# Shaping a minibinder against Hfq

The surface we want to cover has three parts: an exposed strand edge, a neighbouring helix with hydrophobic side chains, and a tail that mixes leucines with acidic residues. It belongs to the RNA-binding protein Hfq from Halanaerobiales.

Here is the target: MDKNINYQDHILKHVHEKQIEVIVYFVNGYQLKGKITAYDNFTVILRSDERDQMIYKHAISTIAPVEKMSGLLDLEDK

And here is our starting minibinder, 80 residues long: GVRILRLRLRQLSDDTFVAFLRIEDEDGEIKDVKLVLFFKRPASERTARRVARRIVVRNYEILFGNKAGYFFFNADNYLN

Co-folded model of the target and the binder:
Amino acid sequence: MDKNINYQDHILKHVHEKQIEVIVYFVNGYQLKGKITAYDNFTVILRSDERDQMIYKHAISTIAPVEKMSGLLDLEDK
Amino acid sequence: GVRILRLRLRQLSDDTFVAFLRIEDEDGEIKDVKLVLFFKRPASERTARRVARRIVVRNYEILFGNKAGYFFFNADNYLN
């Protein structure tokens, strides 16, 4: 049994289902803006300018949605 | 540089934290951001706090430039 909730999968599912545009920042400083069209345990498919690019998760430093999200995780600052 | 006015952590699991930050840039502009920190291995609150501070220092332009204010970080990139 996974002792931890898979928050990464939860976030990816939400962003994908809602077609929220994101900026993916790479560990090498490169960045791409697009929508996640598919993902699995190792990869994310990002559509940018009608081109799908396969990105290995280990190459990603940060994913940042371009618009505010609500209801994804009930993450409130006290 | 950038200043951290407030940093609060919430632990979601042994390897996942949320950092709630209030940060101030050189012009005095204040912004609230949320960083979700994914570690490959379980991490302490002390480690998560250190990583959150490093993220702010190294990525302030990204943090101020993104209107949504919600960021998912591969936290292991900031352990050193």

The binder's fourth strand pairs with the target backbone at Ser61 and Ile63. Its sheet meets target Tyr7, Ile11 and Leu75, and two of its arginines form salt bridges with target Asp77.

All structures are computed, and every effect reflects a model's assessment of the predicted interface, not a measurement. Each variant is built on the best design so far, which I call the template. Residues are the binder's unless I assign them to the target.

## Ile62Arg/Tyr70Leu

With Ile62Arg/Tyr70Leu, computed binding goes up. In the binder's helix, arginine keeps isoleucine's contact with target Tyr25 and adds a hydrogen bond to target Thr62. On the fourth strand, Tyr70 only grazes the target, whereas leucine settles against target Met69 and Leu75. Either change could be responsible, and both enter the template.

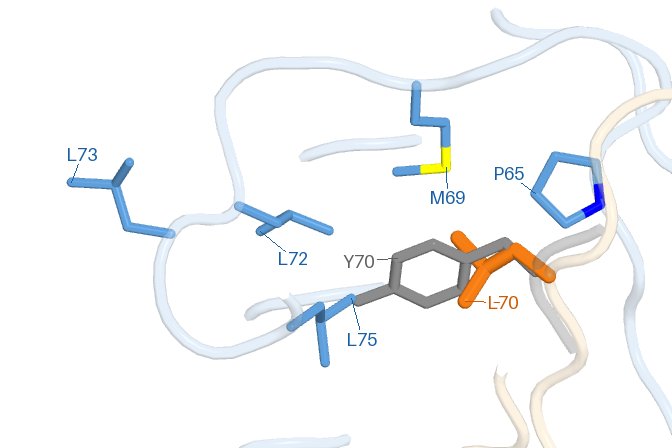
Tyr70Leu near target Pro65, Met69 and Leu75, with the old side chain gray, the new one orange and target residues blue. The close-ups each come from a single predicted structure, whose polar contacts are dashed; only those that persist from model to model count as bonds in the text.

## Phe72Leu

Phe72Leu is predicted to be beneficial. This fourth-strand residue keeps its backbone hydrogen bond to target Ile63 and its packing with target Ile11 and Ile63, but gives up target Pro65 and Met69. Perhaps the smaller side chain lets the paired strands sit together more comfortably. We carry Leu72 forward.

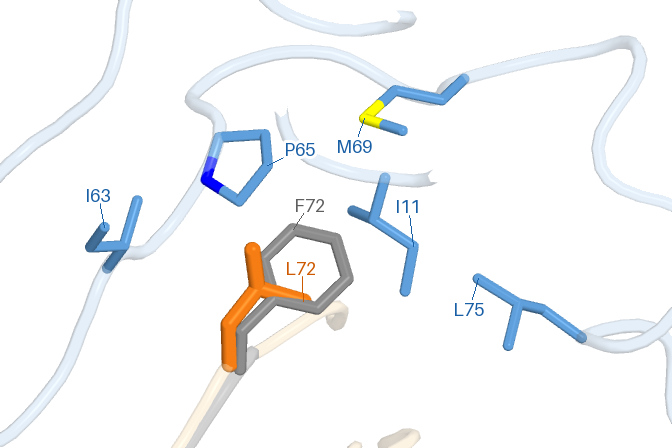
Phe72Leu among target Ile11, Ile63, Pro65 and Met69.

## Ser13Trp

Ser13Trp underperforms badly in silico. The loop serine lies against target Tyr7, while tryptophan meets target Ile5 instead. The bulky ring may not fit where serine does, and the template stays as it is.

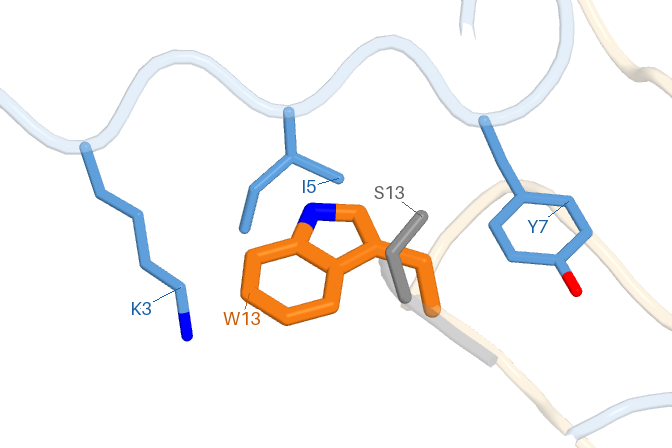
Ser13Trp with target Lys3, Ile5 and Tyr7.

## Arg62Ile/Leu72Phe

The Arg62Ile/Leu72Phe variant is expected to be a much weaker binder. Position 62 loses its hydrogen bond to target Thr62. The binder shifts, and Phe72 rests on that threonine, without leucine's packing or its backbone bond to target Ile63. Both starting residues are back, so Leu70 alone apparently cannot sustain the gains.

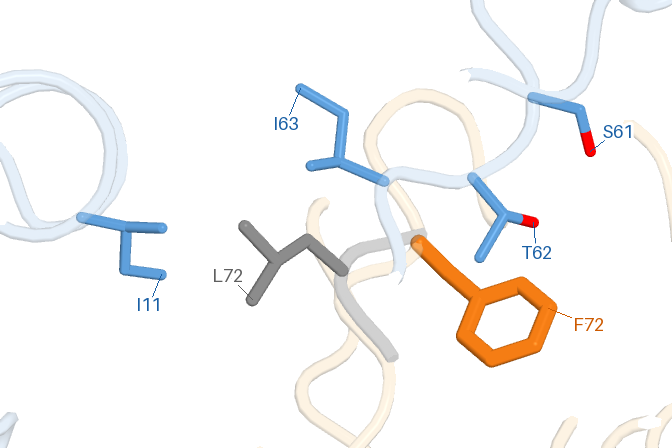
Leu72Phe beside target Ile11, Thr62 and Ile63.

## Arg10Gly/Phe71Asn

Computed binding drops sharply with Arg10Gly/Phe71Asn. Arg10, on the first strand, hydrogen-bonds to the backbone of target Asp74 and Glu76, and glycine has no side chain to do that. On the fourth strand, asparagine only brushes target Thr62 and Ala64, which phenylalanine covers. Two regions loosen together, so we cannot divide the blame.

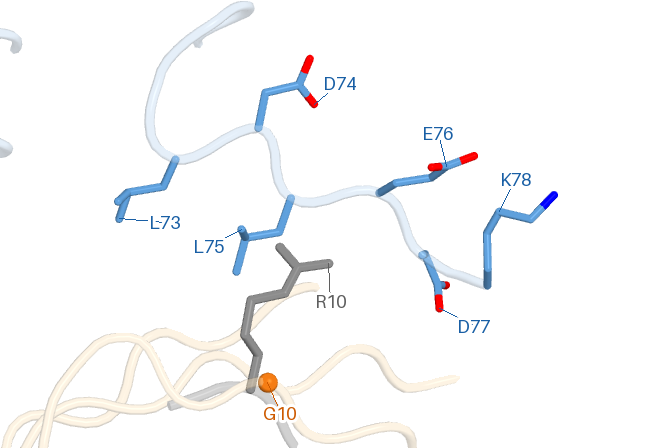
Arg10Gly along the target tail, from Leu73 to Lys78.

## Ser13Glu/Leu72Ile

Ser13Glu/Leu72Ile is predicted to be strongly deleterious. Yet glutamate still touches target Tyr7, and isoleucine keeps leucine's contacts while adding target Pro65. The local contacts don't explain the result. Elsewhere, contacts with target Tyr7, Asp74 and Leu75 disappear, so the new charge or the altered branching may disturb the overall fit.

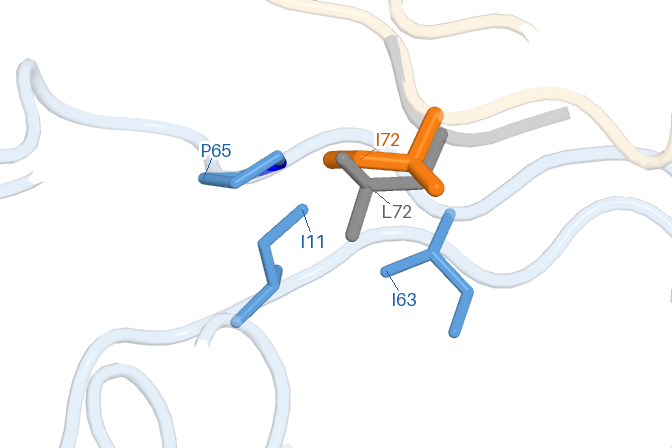
Leu72Ile with target Ile11, Ile63 and Pro65.

## Phe38Asn/Leu70Met

Phe38Asn/Leu70Met falls far behind the template in silico. On the third strand, Phe38 lies against target Tyr7 and Gln8, while the small, polar asparagine hardly reaches the latter. Methionine at 70 retains target Met69 but lets go of target Leu75. Thinner packing on both helix and tail is a likely cause.

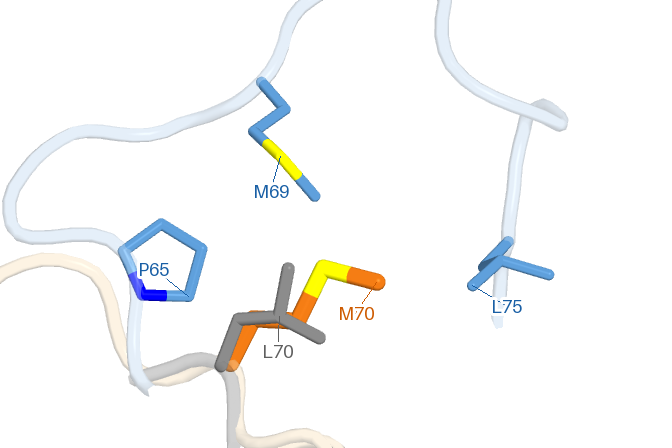
Leu70Met near target Pro65, Met69 and Leu75.

## Val18Phe/Phe20His

For Val18Phe/Phe20His, computed binding goes down. On the second strand, Val18 skims the tail and Phe20 lies across target Leu75, Glu76 and Asp77. Neither replacement makes a lasting contact. Arg8 also loses its salt bridge, and Arg10 and Lys34 lose hydrogen bonds, suggesting that packing here positions the tail for its polar partners.

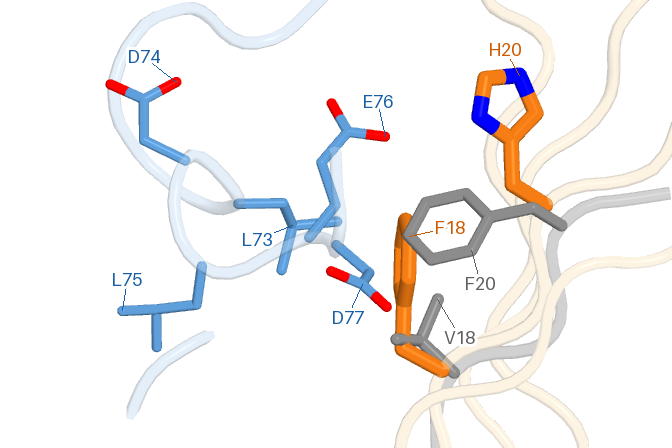
Val18Phe/Phe20His beside the target stretch from Leu73 to Asp77.

## Glu24Arg

Glu24Arg is predicted to be neutral. The charge on this second-strand residue reverses, but neither side chain engages the target, so we keep the template. Added positive charge probably needs an acidic partner within reach to help.

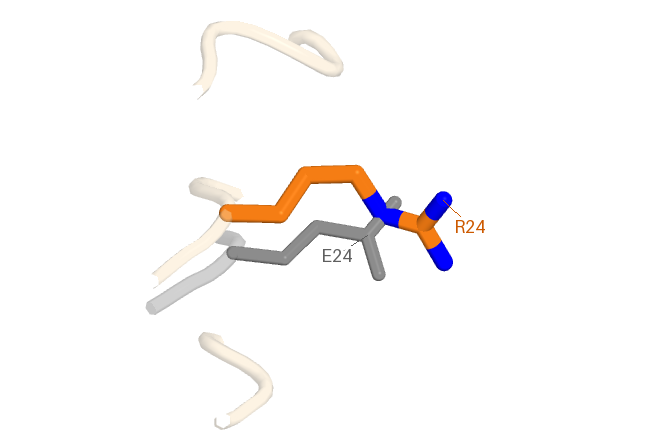
Glu24Arg, with no target residue near enough to draw.

## Leu70Lys

Leu70Lys is expected to give a far weaker binder. Leucine sits against target Met69 and Leu75, and with lysine the model cannot place the binder reliably. We have no new contacts to read, but burying a charge among those hydrophobic residues would plausibly be costly.

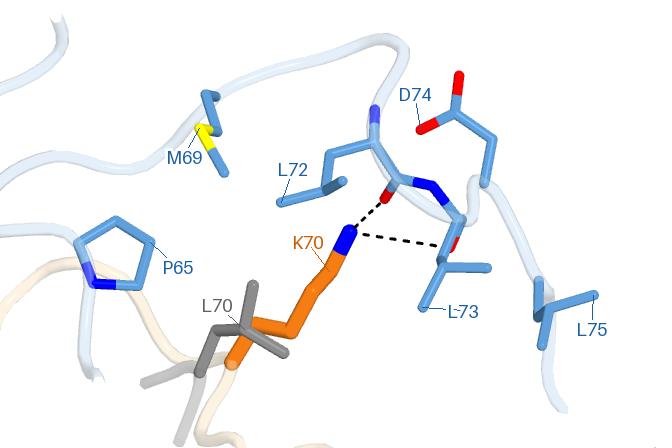
Leu70Lys with target Pro65, Met69 and Leu75.

## Val18Gly/Asn66Lys

Val18Gly/Asn66Lys sends computed binding steeply down, leaving no dependable picture of the complex. In the template, the loop residue Asn66 hydrogen-bonds to the backbone of target Pro65, a link that the longer lysine may not reproduce. Val18 has little target contact, but glycine could destabilize its strand.

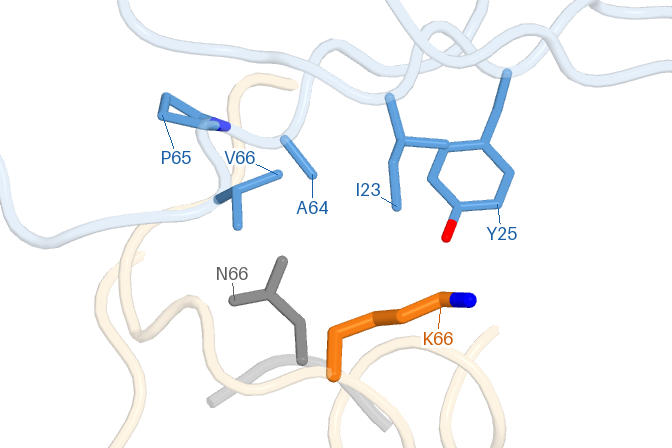
Asn66Lys near target Tyr25, Pro65 and Val66.

## Phe20His/Leu70Ile

In silico, Phe20His/Leu70Ile underperforms by a wide margin. Histidine keeps only target Glu76 from phenylalanine's partners, and isoleucine touches target Pro65 instead of Met69 and Leu75. Both positions thus release target Leu75, as do Lys34 and Val36. Leu12 picks it up, but that seems too little to compensate.

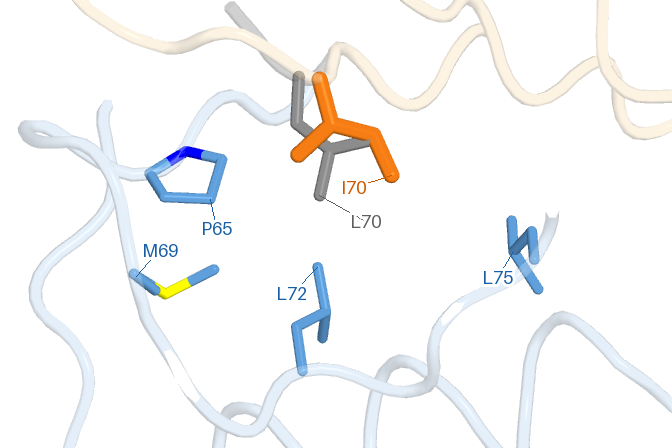
Leu70Ile among target Pro65, Met69 and Leu75.

## Asp14Asn/Arg62Ile

Asp14Asn/Arg62Ile is predicted to be deleterious. Loop position 14 has no stable target contact before or after. Isoleucine at 62 still meets target Tyr25, but its side chain cannot hydrogen-bond to target Thr62. That missing bond is the likelier explanation, although this pair doesn't isolate it.

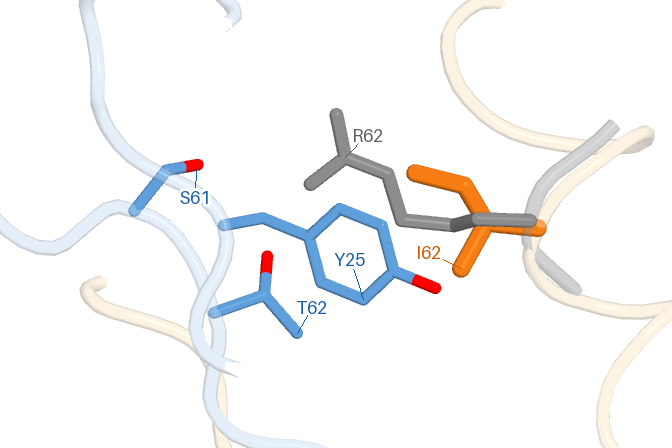
Arg62Ile with target Tyr25, Ser61 and Thr62.

## Asp15Gly/Val18Ile

Asp15Gly/Val18Ile outperforms the template in silico. Isoleucine, one carbon larger than valine and also well suited to a strand, turns a glancing touch into packing on target Leu75. Position 15, on the same strand, makes no steady contact either way, but its neighbour Asp14 now rests on target Tyr7 and hydrogen-bonds to its backbone, while Thr16 and Val36 lose contacts. Glycine may let the loop adjust. We cannot separate the two changes, and both join the template.

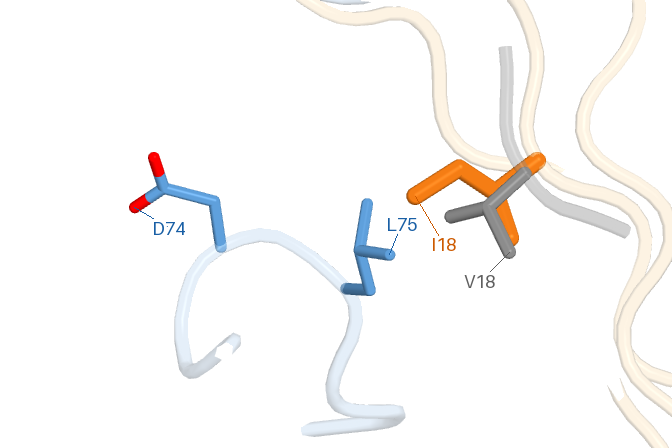
Val18Ile beside target Asp74 and Leu75.

## Phe73Asn/Tyr78Arg

With Phe73Asn/Tyr78Arg, we expect a much weaker binder. In the template, Phe73 on the fourth strand covers target Thr62, and Tyr78 in the following loop hydrogen-bonds to target Ser61. The variant has no trustworthy placement, so I can only infer that one or both help secure the strand pairing.

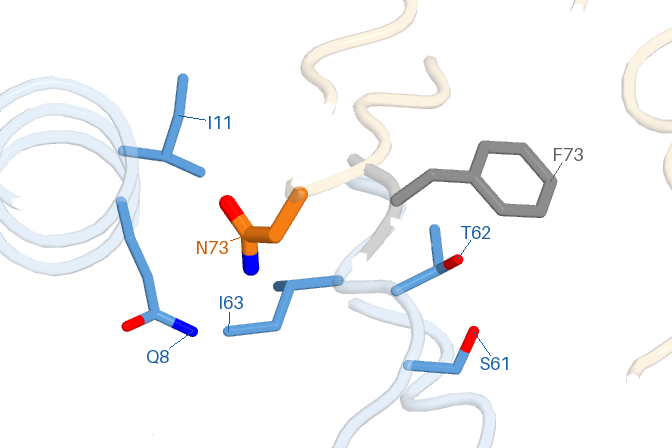
Phe73Asn near target Ser61, Thr62 and Ile63.

## Ile18Met/Phe38Thr

Computed binding falls a long way with Ile18Met/Phe38Thr. Methionine still reaches target Leu75, but threonine loses phenylalanine's hold on target Tyr7 and Gln8, and Asp14 comes away from that tyrosine too. As with asparagine, a small polar residue at 38 seems a poor substitute for the ring, though neither is tested alone.

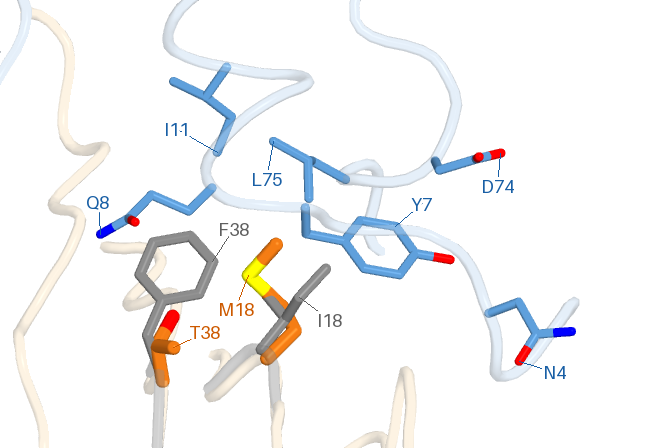
Ile18Met/Phe38Thr with target Tyr7, Gln8 and Leu75.

## Arg8Val/Tyr78Gln

Arg8Val/Tyr78Gln is predicted to be highly deleterious, and the binder's position becomes uncertain. Valine on the first strand cannot replace arginine's salt bridge to target Asp77, and glutamine may not reach target Ser61 as tyrosine does. Either loss could matter.

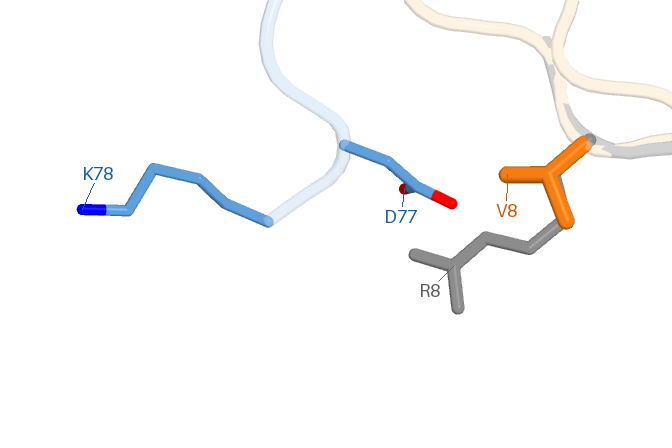
Arg8Val near target Asp77 and Lys78, with the variant laid onto the template's pose.

## Leu70Tyr

Leu70Tyr underperforms severely in silico. Leucine contacts target Leu75, whereas tyrosine lies on target Thr62 and Ala64. Phe71 now forms a backbone bond with target Ile63, suggesting that the strand slips in register, and Arg10 and Arg62 lose their hydrogen bonds. This single reversal shows that Leu70 itself matters to the prediction in this template.

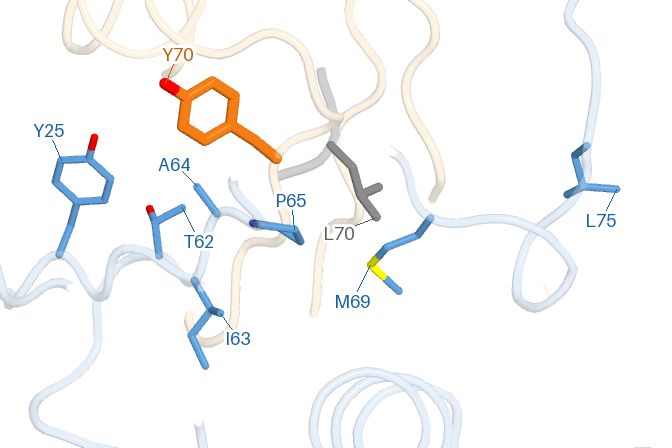
Leu70Tyr among target Thr62, Ala64 and Leu75.

## The design with Asp15Gly/Val18Ile/Ile62Arg/Tyr70Leu/Phe72Leu

The best design overall is the template we reach with Asp15Gly/Val18Ile. Its interface is confidently modelled, and it is expected to be a much stronger binder than the starting design.

Here is its sequence: GVRILRLRLRQLSDGTFIAFLRIEDEDGEIKDVKLVLFFKRPASERTARRVARRIVVRNYERLFGNKAGLFLFNADNYLN

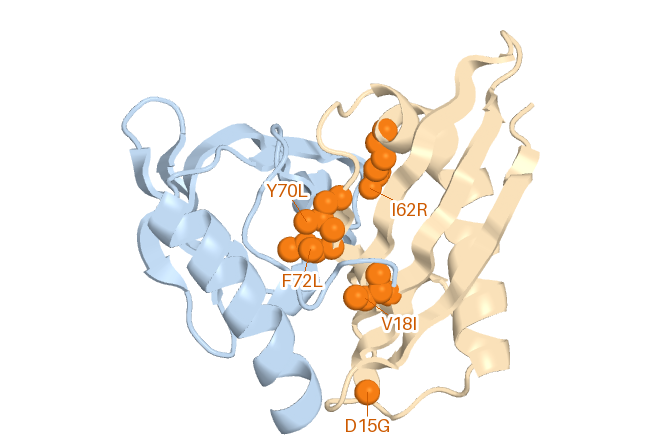
The whole final complex, with the target pale blue, the binder pale orange and side chains that differ from the start as orange spheres.

So what does this target want? At its strand edge, the predictions favor backbone pairing from binder positions 72 and 74, with leucine at 72 against target Ile11 and Ile63. Around that pairing, they favor phenylalanines at 71 and 73 over target Thr62, and hydrogen bonds from Arg62, Asn66 and Tyr78, though this evidence comes from paired changes.

Along the tail, they favor hydrophobic side chains gathered around target Leu75: leucine at 70, isoleucine at 18 and phenylalanine at 20. Basic residues border this cluster, with Arg6 and Arg8 pairing with target Asp77, and Arg10 and Lys34 holding the tail's backbone. At the target helix, they favor an aromatic ring at 38 and a small residue at 13, in a loop that can approach target Tyr7.

Finally, the predictions advise against lysine or tyrosine at 70, extra bulk at 13 or 72, and trading the interface's aromatic rings for small polar side chains.